Q: The target is the DUF192 domain-containing protein from Aliidiomarina minuta.

Target sequence: MDIMKLRLSLTFFVLITLSVSCAPSDSPLAEETKQQNLEQHPLCLVSESRRHHIEAEYAVTGEQRAIGLMNRENLETDSGMLFYYPTSERRSFWMFQTLIPLDIAFIASDGEILQVFTMQPCDSDEPRLCVSYPSRQAFRTALEMNAGYFNETGFGPGDYLLDSDCERVAWENWNGLAR

Starting nanobody, numbered sequentially: QVQLQESGGGLVMTGGSLRLSCAVSGRTDDTQIVAWFRQAPGKEREFVSGMYLVLGKTYSADSVKDRFTISRDKTKNTVYLQMNSLKPEDTAVYYCAAVDSPVSLEKGLSSPFDYWGQGTQVTVSS

A: All structures and outcomes here are computed predictions, with no measured affinities behind them.

Q: What happens on mutating the binder's leucine 105 to glutamine?

A: The design is expected to be a much weaker binder. In CDR3, Leu105 rests against the target's Arg128, and their backbones share a hydrogen bond. With glutamine, no reliable binding arrangement emerges. A nonpolar side chain may be needed beside the arginine's hydrocarbon stem.

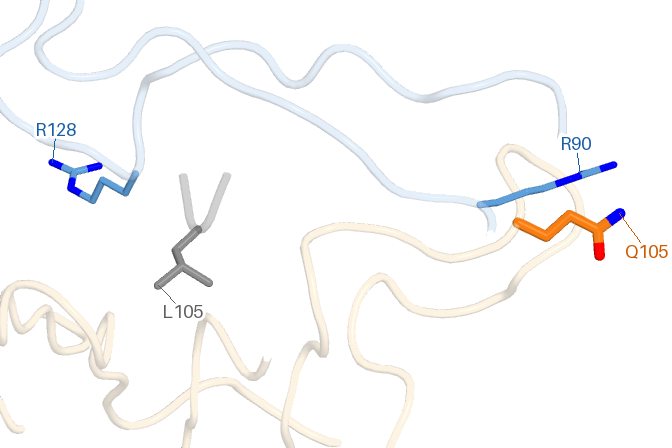
Leucine 105 to glutamine, overlaid on the parent's pose near target Arg90 and Arg128, with the old side chain gray, the new one orange and target residues blue. The close-ups each come from a single predicted structure, whose polar contacts are dashed; the text follows the consensus of the predictions, so the two can differ.

Q: And lysine 57 to tyrosine, in CDR2?

A: This is predicted to boost binding, and the design becomes the parent. Both side chains touch the target's Phe96 and Pro127, but an aromatic ring plausibly fits those nonpolar rings better than a flexible, charged lysine. The gain comes despite a lost hydrogen bond between binder Gln1 and target Glu89.

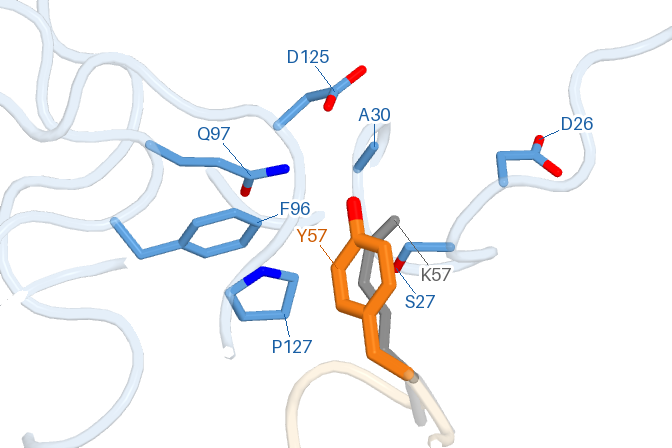
Lysine 57 to tyrosine, with target residues including Phe96 and Pro127.

Q: What about combining aspartate 29 to glutamate, isoleucine 33 to valine, leucine 55 to valine and glutamate 106 to lysine?

A: The modelled interface improves, and all four carry forward. In CDR1, Glu29 keeps the salt bridge to target Arg65 and the hydrogen bond to Gly62's backbone, trading contact with Arg179 for Thr61 and Gly62. Position 33 makes no lasting contact either way.

In CDR2, Val55 still touches the target's Met70 and Phe96, exchanges Leu29 and Trp94 for Ala30, and adds a backbone hydrogen bond with Glu31. Position 106 in CDR3 lets go of target Leu129, while binder Tyr57 moves from Phe96 toward Glu126 and Arg128. No single mutation can take the credit.

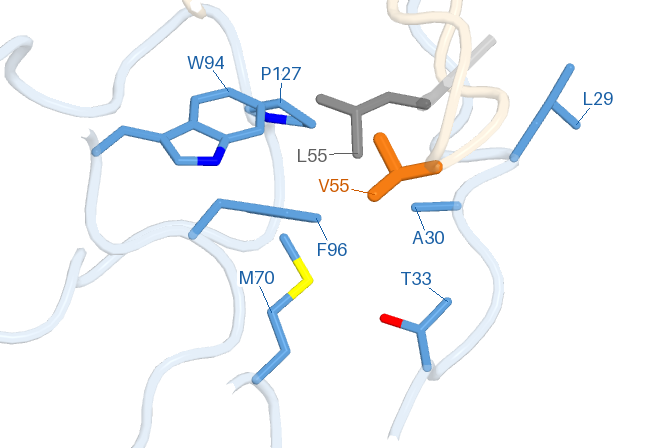
Leucine 55 to valine, with target residues including Ala30, Met70, Trp94 and Phe96.

Q: How does valine 103 to isoleucine fare?

A: Predicted binding is essentially unchanged, so the parent stays. This CDR3 valine has no persistent target contact, and isoleucine only grazes the target's Ser132. The extra carbon seems to find little to hold.

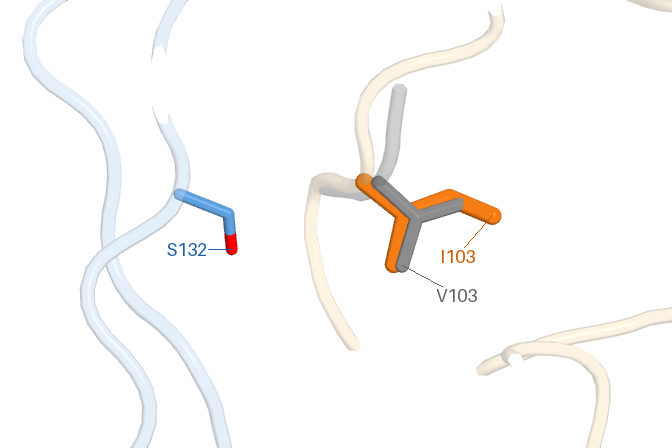
Valine 103 to isoleucine, beside target Ser132.

Q: What does leucine 109 to glutamate do?

A: It is expected to enhance affinity, giving a new parent. Neither residue makes lasting target contact, but the rest of CDR3 adjusts. Binder Ser104 switches its hydrogen bond from the backbone of target Arg128 to that of Cys130, and the backbones of binder Leu105 and Lys106 gain hydrogen bonds to Arg128. The benefit is probably indirect, perhaps through the loop's shape or charge.

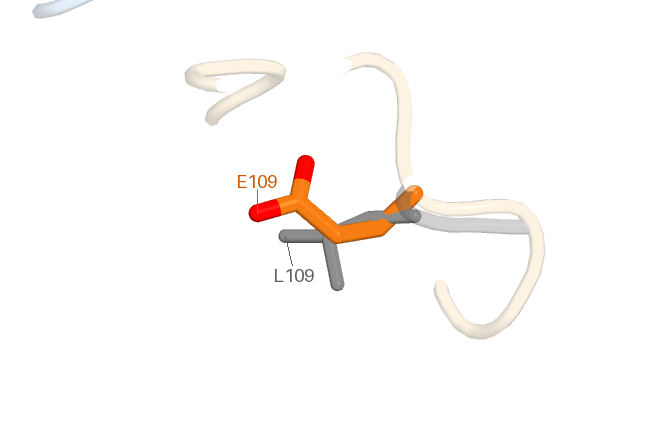
Leucine 109 to glutamate, with no target residue close enough to be drawn.

Q: Suppose we mutate arginine 27 to lysine, glutamate 29 to histidine, valine 54 to tyrosine and tyrosine 57 to histidine?

A: The modelled interface deteriorates sharply, and the parent is kept. Position 27 in CDR1 remains out of contact. His29 leaves the target's Thr61 and Gly62, hydrogen bond included, for Pro86 and Arg179. In CDR2, Tyr54 extends beyond target Ala66 to Gly62 and Glu63. His57 touches only Pro127, whereas tyrosine also meets Glu126 and Arg128 and hydrogen-bonds to the latter. The losses at 29 and 57 are plausible causes, though neither is isolated.

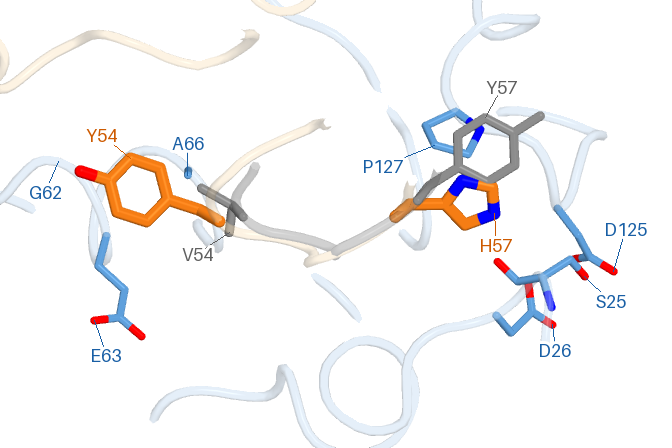
Tyrosine 57 to histidine and valine 54 to tyrosine, with target residues including Gly62, Glu63, Ala66 and Pro127.

Q: And lysine 106 to valine?

A: Affinity is expected to stay about level, and lysine is retained. Valine gives up contact with the target's Leu129 but keeps the backbone hydrogen bond to Arg128. The main chain seems to matter more here than the positive charge.

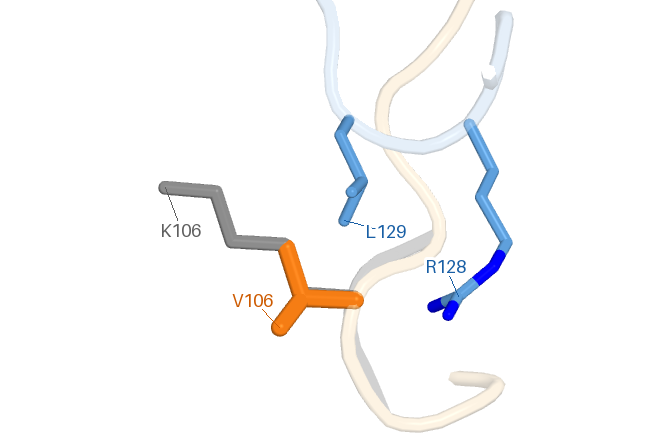
Lysine 106 to valine, near target Arg128 and Leu129.

Q: What comes of glutamate 29 to aspartate, valine 55 to leucine, valine 103 to isoleucine and lysine 106 to valine together?

A: The combination is predicted to diminish binding and is set aside. Asp29 keeps the hydrogen bond to target Gly62 and forms a salt bridge with Arg65, but stops nestling against Thr61 and Gly62. Leu55 reaches the target's Met70 and Trp94 as well as Phe96. Ile103 brushes Trp94 and Ser132, and Val106 touches Leu129 but loses its bond to Arg128.

Meanwhile, binder Tyr57 abandons Glu126 and Arg128 for Phe96. The mutations at 103 and 106 are each neutral alone, so suspicion falls on the reversions at 29 and 55, though combined effects remain possible.

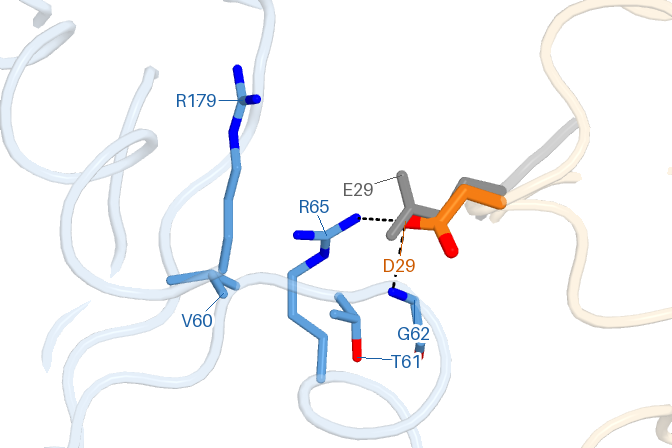
Glutamate 29 to aspartate, with target residues including Thr61, Gly62 and Arg65.

Q: What about tyrosine 59 to glutamate, in CDR2?

A: A large drop in affinity is expected, so tyrosine stays. It lies against the target's Arg128, and glutamate keeps that contact while adding a salt bridge. However, binder Tyr57 loses its hold on Arg128, and binder Pro102 parts from target Ser92. The ring may position the arginine in a way that an opposite charge cannot.

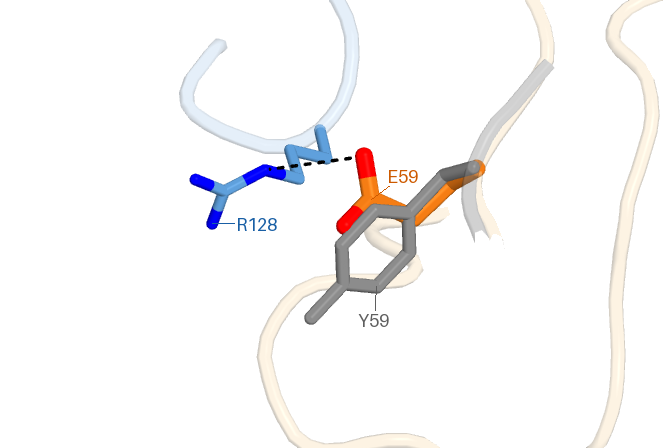
Tyrosine 59 to glutamate, beside target Arg128.

Q: And tyrosine 52 to arginine?

A: This is predicted to diminish binding severely and is not kept. In CDR2, Tyr52 sits against the target's Trp94, Pro127 and Arg128, while the arginine design has no dependable placement. It probably sacrifices ring packing and brings like charges together.

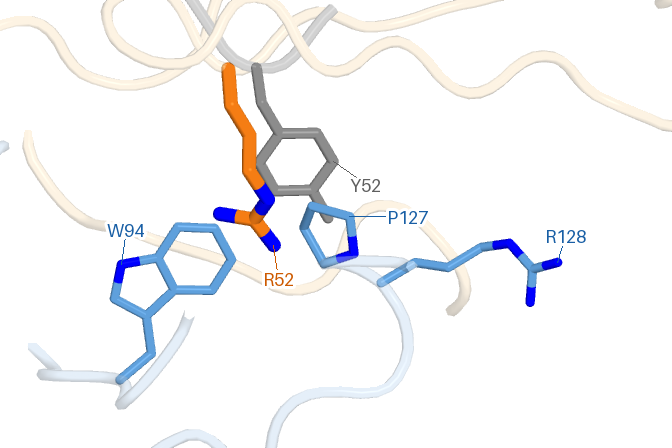
Tyrosine 52 to arginine, near target Trp94, Pro127 and Arg128.

Q: How about threonine 58 to tyrosine, tyrosine 59 to histidine, proline 102 to glutamine and serine 104 to arginine?

A: The modelled interface deteriorates greatly, and the parent stands. The binder shifts position. Residue 58 in CDR2, previously without lasting contact, meets the target's Asp26 and Ser27, and His59 adds hydrogen bonds to Asp26 and Arg128. In CDR3, Gln102 keeps target Trp94 but loses Ser92 and Phe93, while Arg104 preserves serine's bond to Cys130's backbone.

Binder Tyr57 and Leu105 each lose a hydrogen bond with Arg128, and Glu29 leaves Thr61. The new contacts apparently fail to compensate, but the blame cannot be divided.

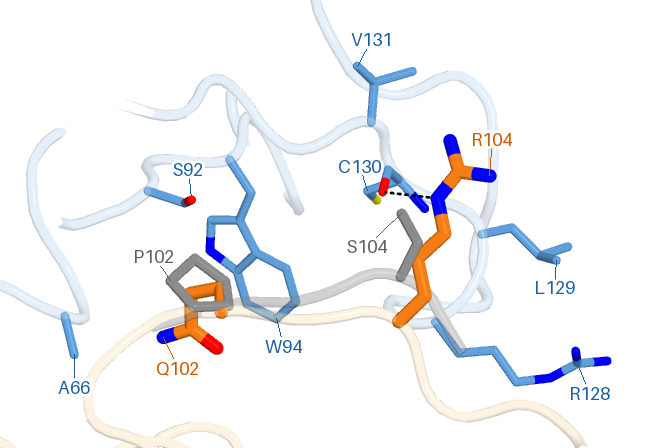
Proline 102 to glutamine and serine 104 to arginine, with target residues including Ser92, Trp94 and Cys130.

Q: What happens with tyrosine 52 to lysine?

A: A far weaker binder is expected, so the parent is unchanged. As with arginine, no trustworthy complex replaces the ring's contacts with target Trp94, Pro127 and Arg128. Both results suggest that a long, positive side chain is a poor match for this patch.

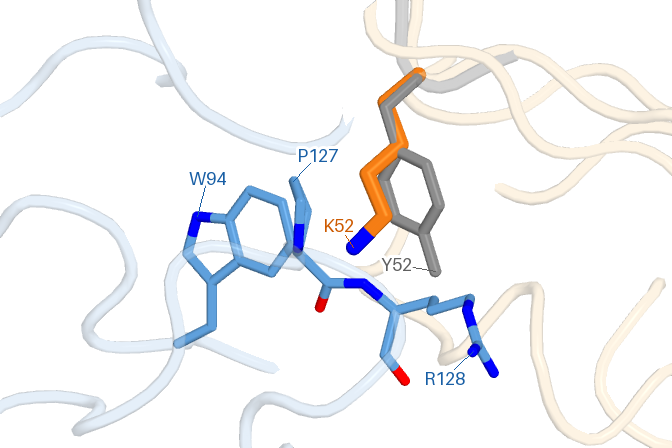
Tyrosine 52 to lysine, overlaid on the parent's pose near target Trp94, Pro127 and Arg128.

Q: And threonine 58 to isoleucine, serine 101 to arginine, valine 103 to tryptophan and leucine 105 to valine?

A: Together they are expected to reduce affinity substantially, and none is adopted. Ile58, like threonine, stays clear of the target. In CDR3, Arg101 still touches target Ser92 but lacks serine's hydrogen bond to its backbone. Trp103 merely skims Pro127 and Arg128, and Val105 sits against Arg128, keeping the backbone-to-backbone bond but losing the other hydrogen bond.

Binder Glu29 also loosens from Thr61 and Gly62, and Tyr57 loses its bond to Arg128. Added bulk may distort CDR3, although no mutation can be singled out.

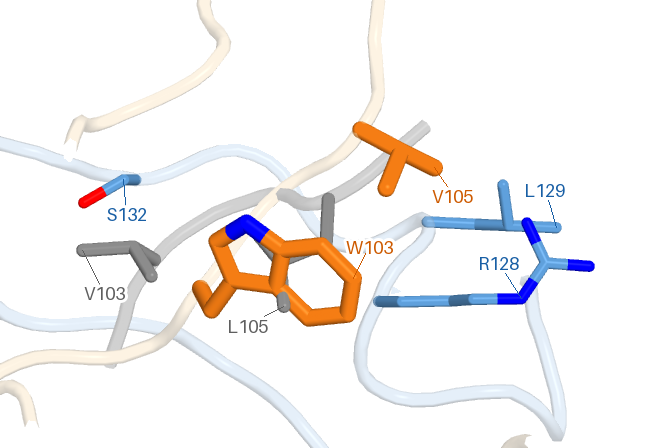
Leucine 105 to valine and valine 103 to tryptophan, near target Arg128, Leu129 and Ser132.

Q: What does tyrosine 57 to lysine do in this parent?

A: The reversion is predicted to diminish binding, so tyrosine remains. Lysine touches the target's Pro127 and hydrogen-bonds to Asp125's backbone, but gives up Glu126 and Arg128. Tyrosine thus outperforms lysine in two backgrounds, probably helped here by offering both a flat ring and a hydroxyl group.

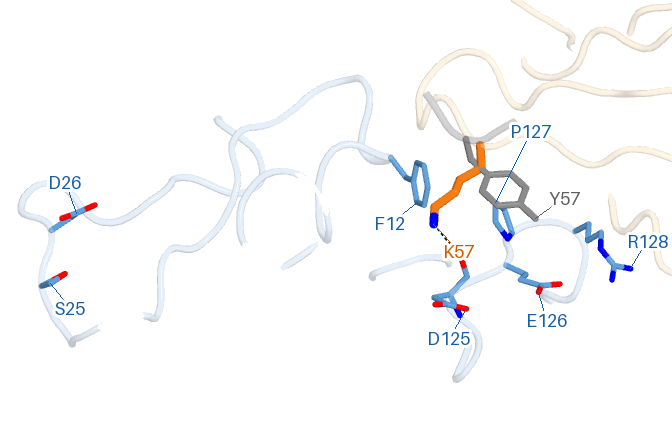
Tyrosine 57 to lysine, with target residues including Asp125, Glu126, Pro127 and Arg128.

Q: And leucine 105 to isoleucine?

A: The modelled interface holds roughly steady, and leucine is kept. Both backbone-mediated hydrogen bonds to target Arg128 survive, consistent with a nonpolar side chain of equal size supporting the same loop shape.

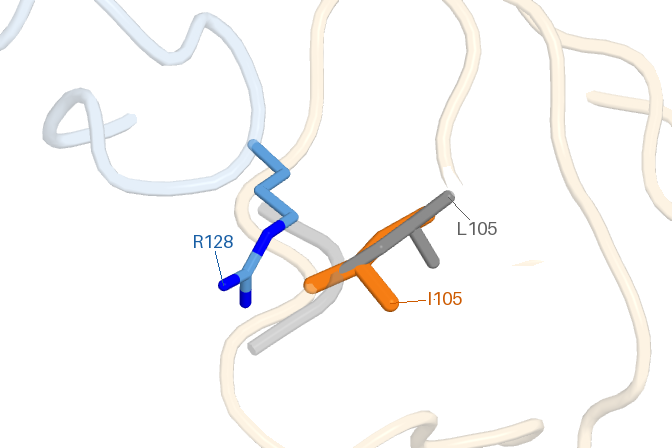
Leucine 105 to isoleucine, beside target Arg128.

Q: How does tyrosine 59 to aspartate fare?

A: It is expected to be a much weaker binder than the parent, which stays. Like glutamate, aspartate keeps contact with target Arg128 and adds a salt bridge. This time the distant binder Glu29 loses Thr61 and Gly62. Different contacts suffer with the two acids, but both remove the ring, which seems worth more than the ion pair.

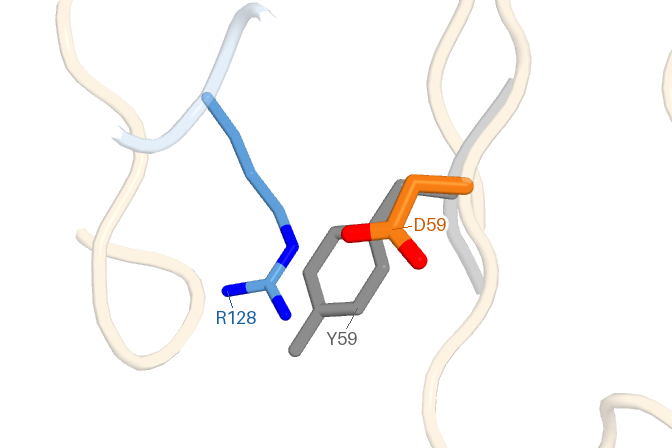
Tyrosine 59 to aspartate, beside target Arg128.

Q: What about proline 102 to glutamine alone?

A: This is expected to reduce affinity and is not carried forward. Glutamine retains contact with target Trp94 and the backbone hydrogen bond to Ser132, but loses Ser92 and Phe93. Proline's compact, rigid ring probably fits this aromatic surface and steadies CDR3. The predicted loss is smaller than in the earlier combination containing Gln102, suggesting that the other mutations there contribute too.

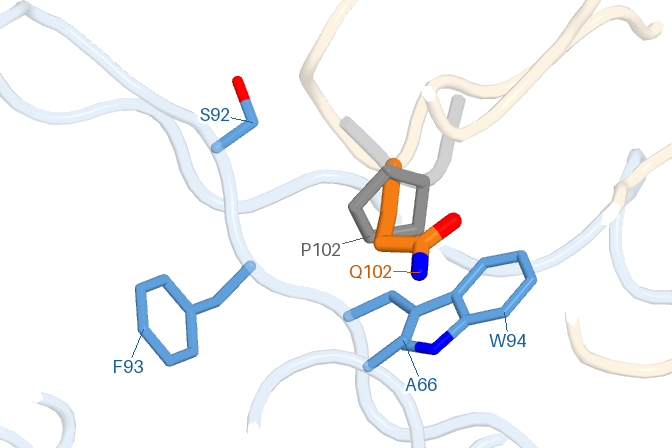
Proline 102 to glutamine, near target Ala66, Ser92, Phe93 and Trp94.

Q: And leucine 105 to tyrosine?

A: Predicted binding diminishes steeply, and leucine stays. Tyrosine leans against the target's Arg128 and keeps the backbone-to-backbone bond, but the other hydrogen bonds from binder positions 105 and 106 to that arginine disappear. Taken with glutamine and isoleucine, this suggests a site suited to a medium-sized aliphatic side chain.

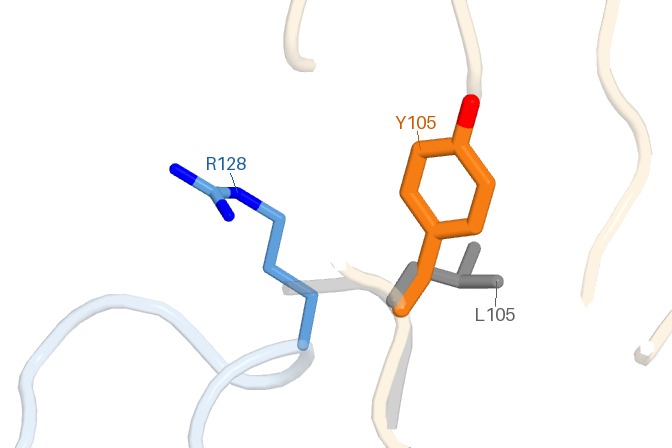
Leucine 105 to tyrosine, beside target Arg128.

Q: Which design is best overall?

A: It is the parent established by leucine 109 to glutamate, which also carries Glu29, Val33, Val55, Tyr57 and Lys106. Its interface is confidently modelled, and it is expected to be a far stronger binder than the starting nanobody.

Final sequence: QVQLQESGGGLVMTGGSLRLSCAVSGRTEDTQVVAWFRQAPGKEREFVSGMYLVVGYTYSADSVKDRFTISRDKTKNTVYLQMNSLKPEDTAVYYCAAVDSPVSLKKGESSPFDYWGQGTQVTVSS

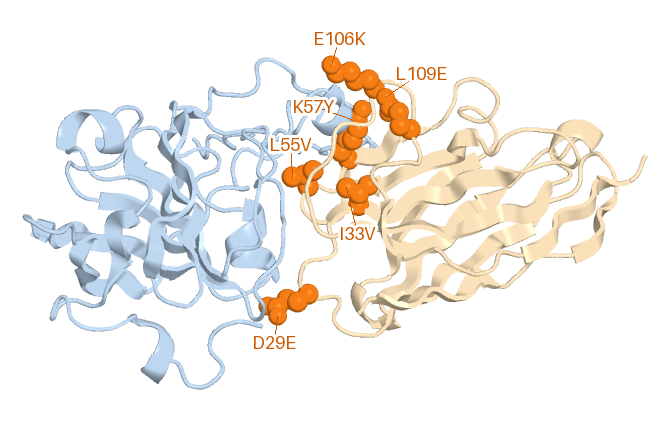
The final complex, with the target pale blue, the binder pale orange and side chains that differ from the start as orange spheres.

Q: What does this target want from a binder?

A: The predictions favor surrounding the target's Pro127 and Arg128 with tyrosines at binder positions 52, 57 and 59, supported by backbone hydrogen bonds from 105 and 106. Position 105 suits leucine or isoleucine, while 106 accepts lysine or valine. Proline is preferred at 102, against target Ser92, Phe93 and Trp94, and glutamate beats leucine at 109 without touching the target.

The best model also uses serines at 101 and 104 to bond with the target's backbone, and valines at 54 and 55 against Ala66 and Phe96. Binder Glu29 and Asp30 engage target Gly62 and Arg65, respectively. None of these is tested alone, so they are less certain preferences.

The predictions argue against positive side chains at 52, lysine at 57, acids at 59, glutamine at 102, and glutamine or tyrosine at 105. Around the target's Arg128, they favor preserving rings and backbone hydrogen bonds over trading them for a salt bridge.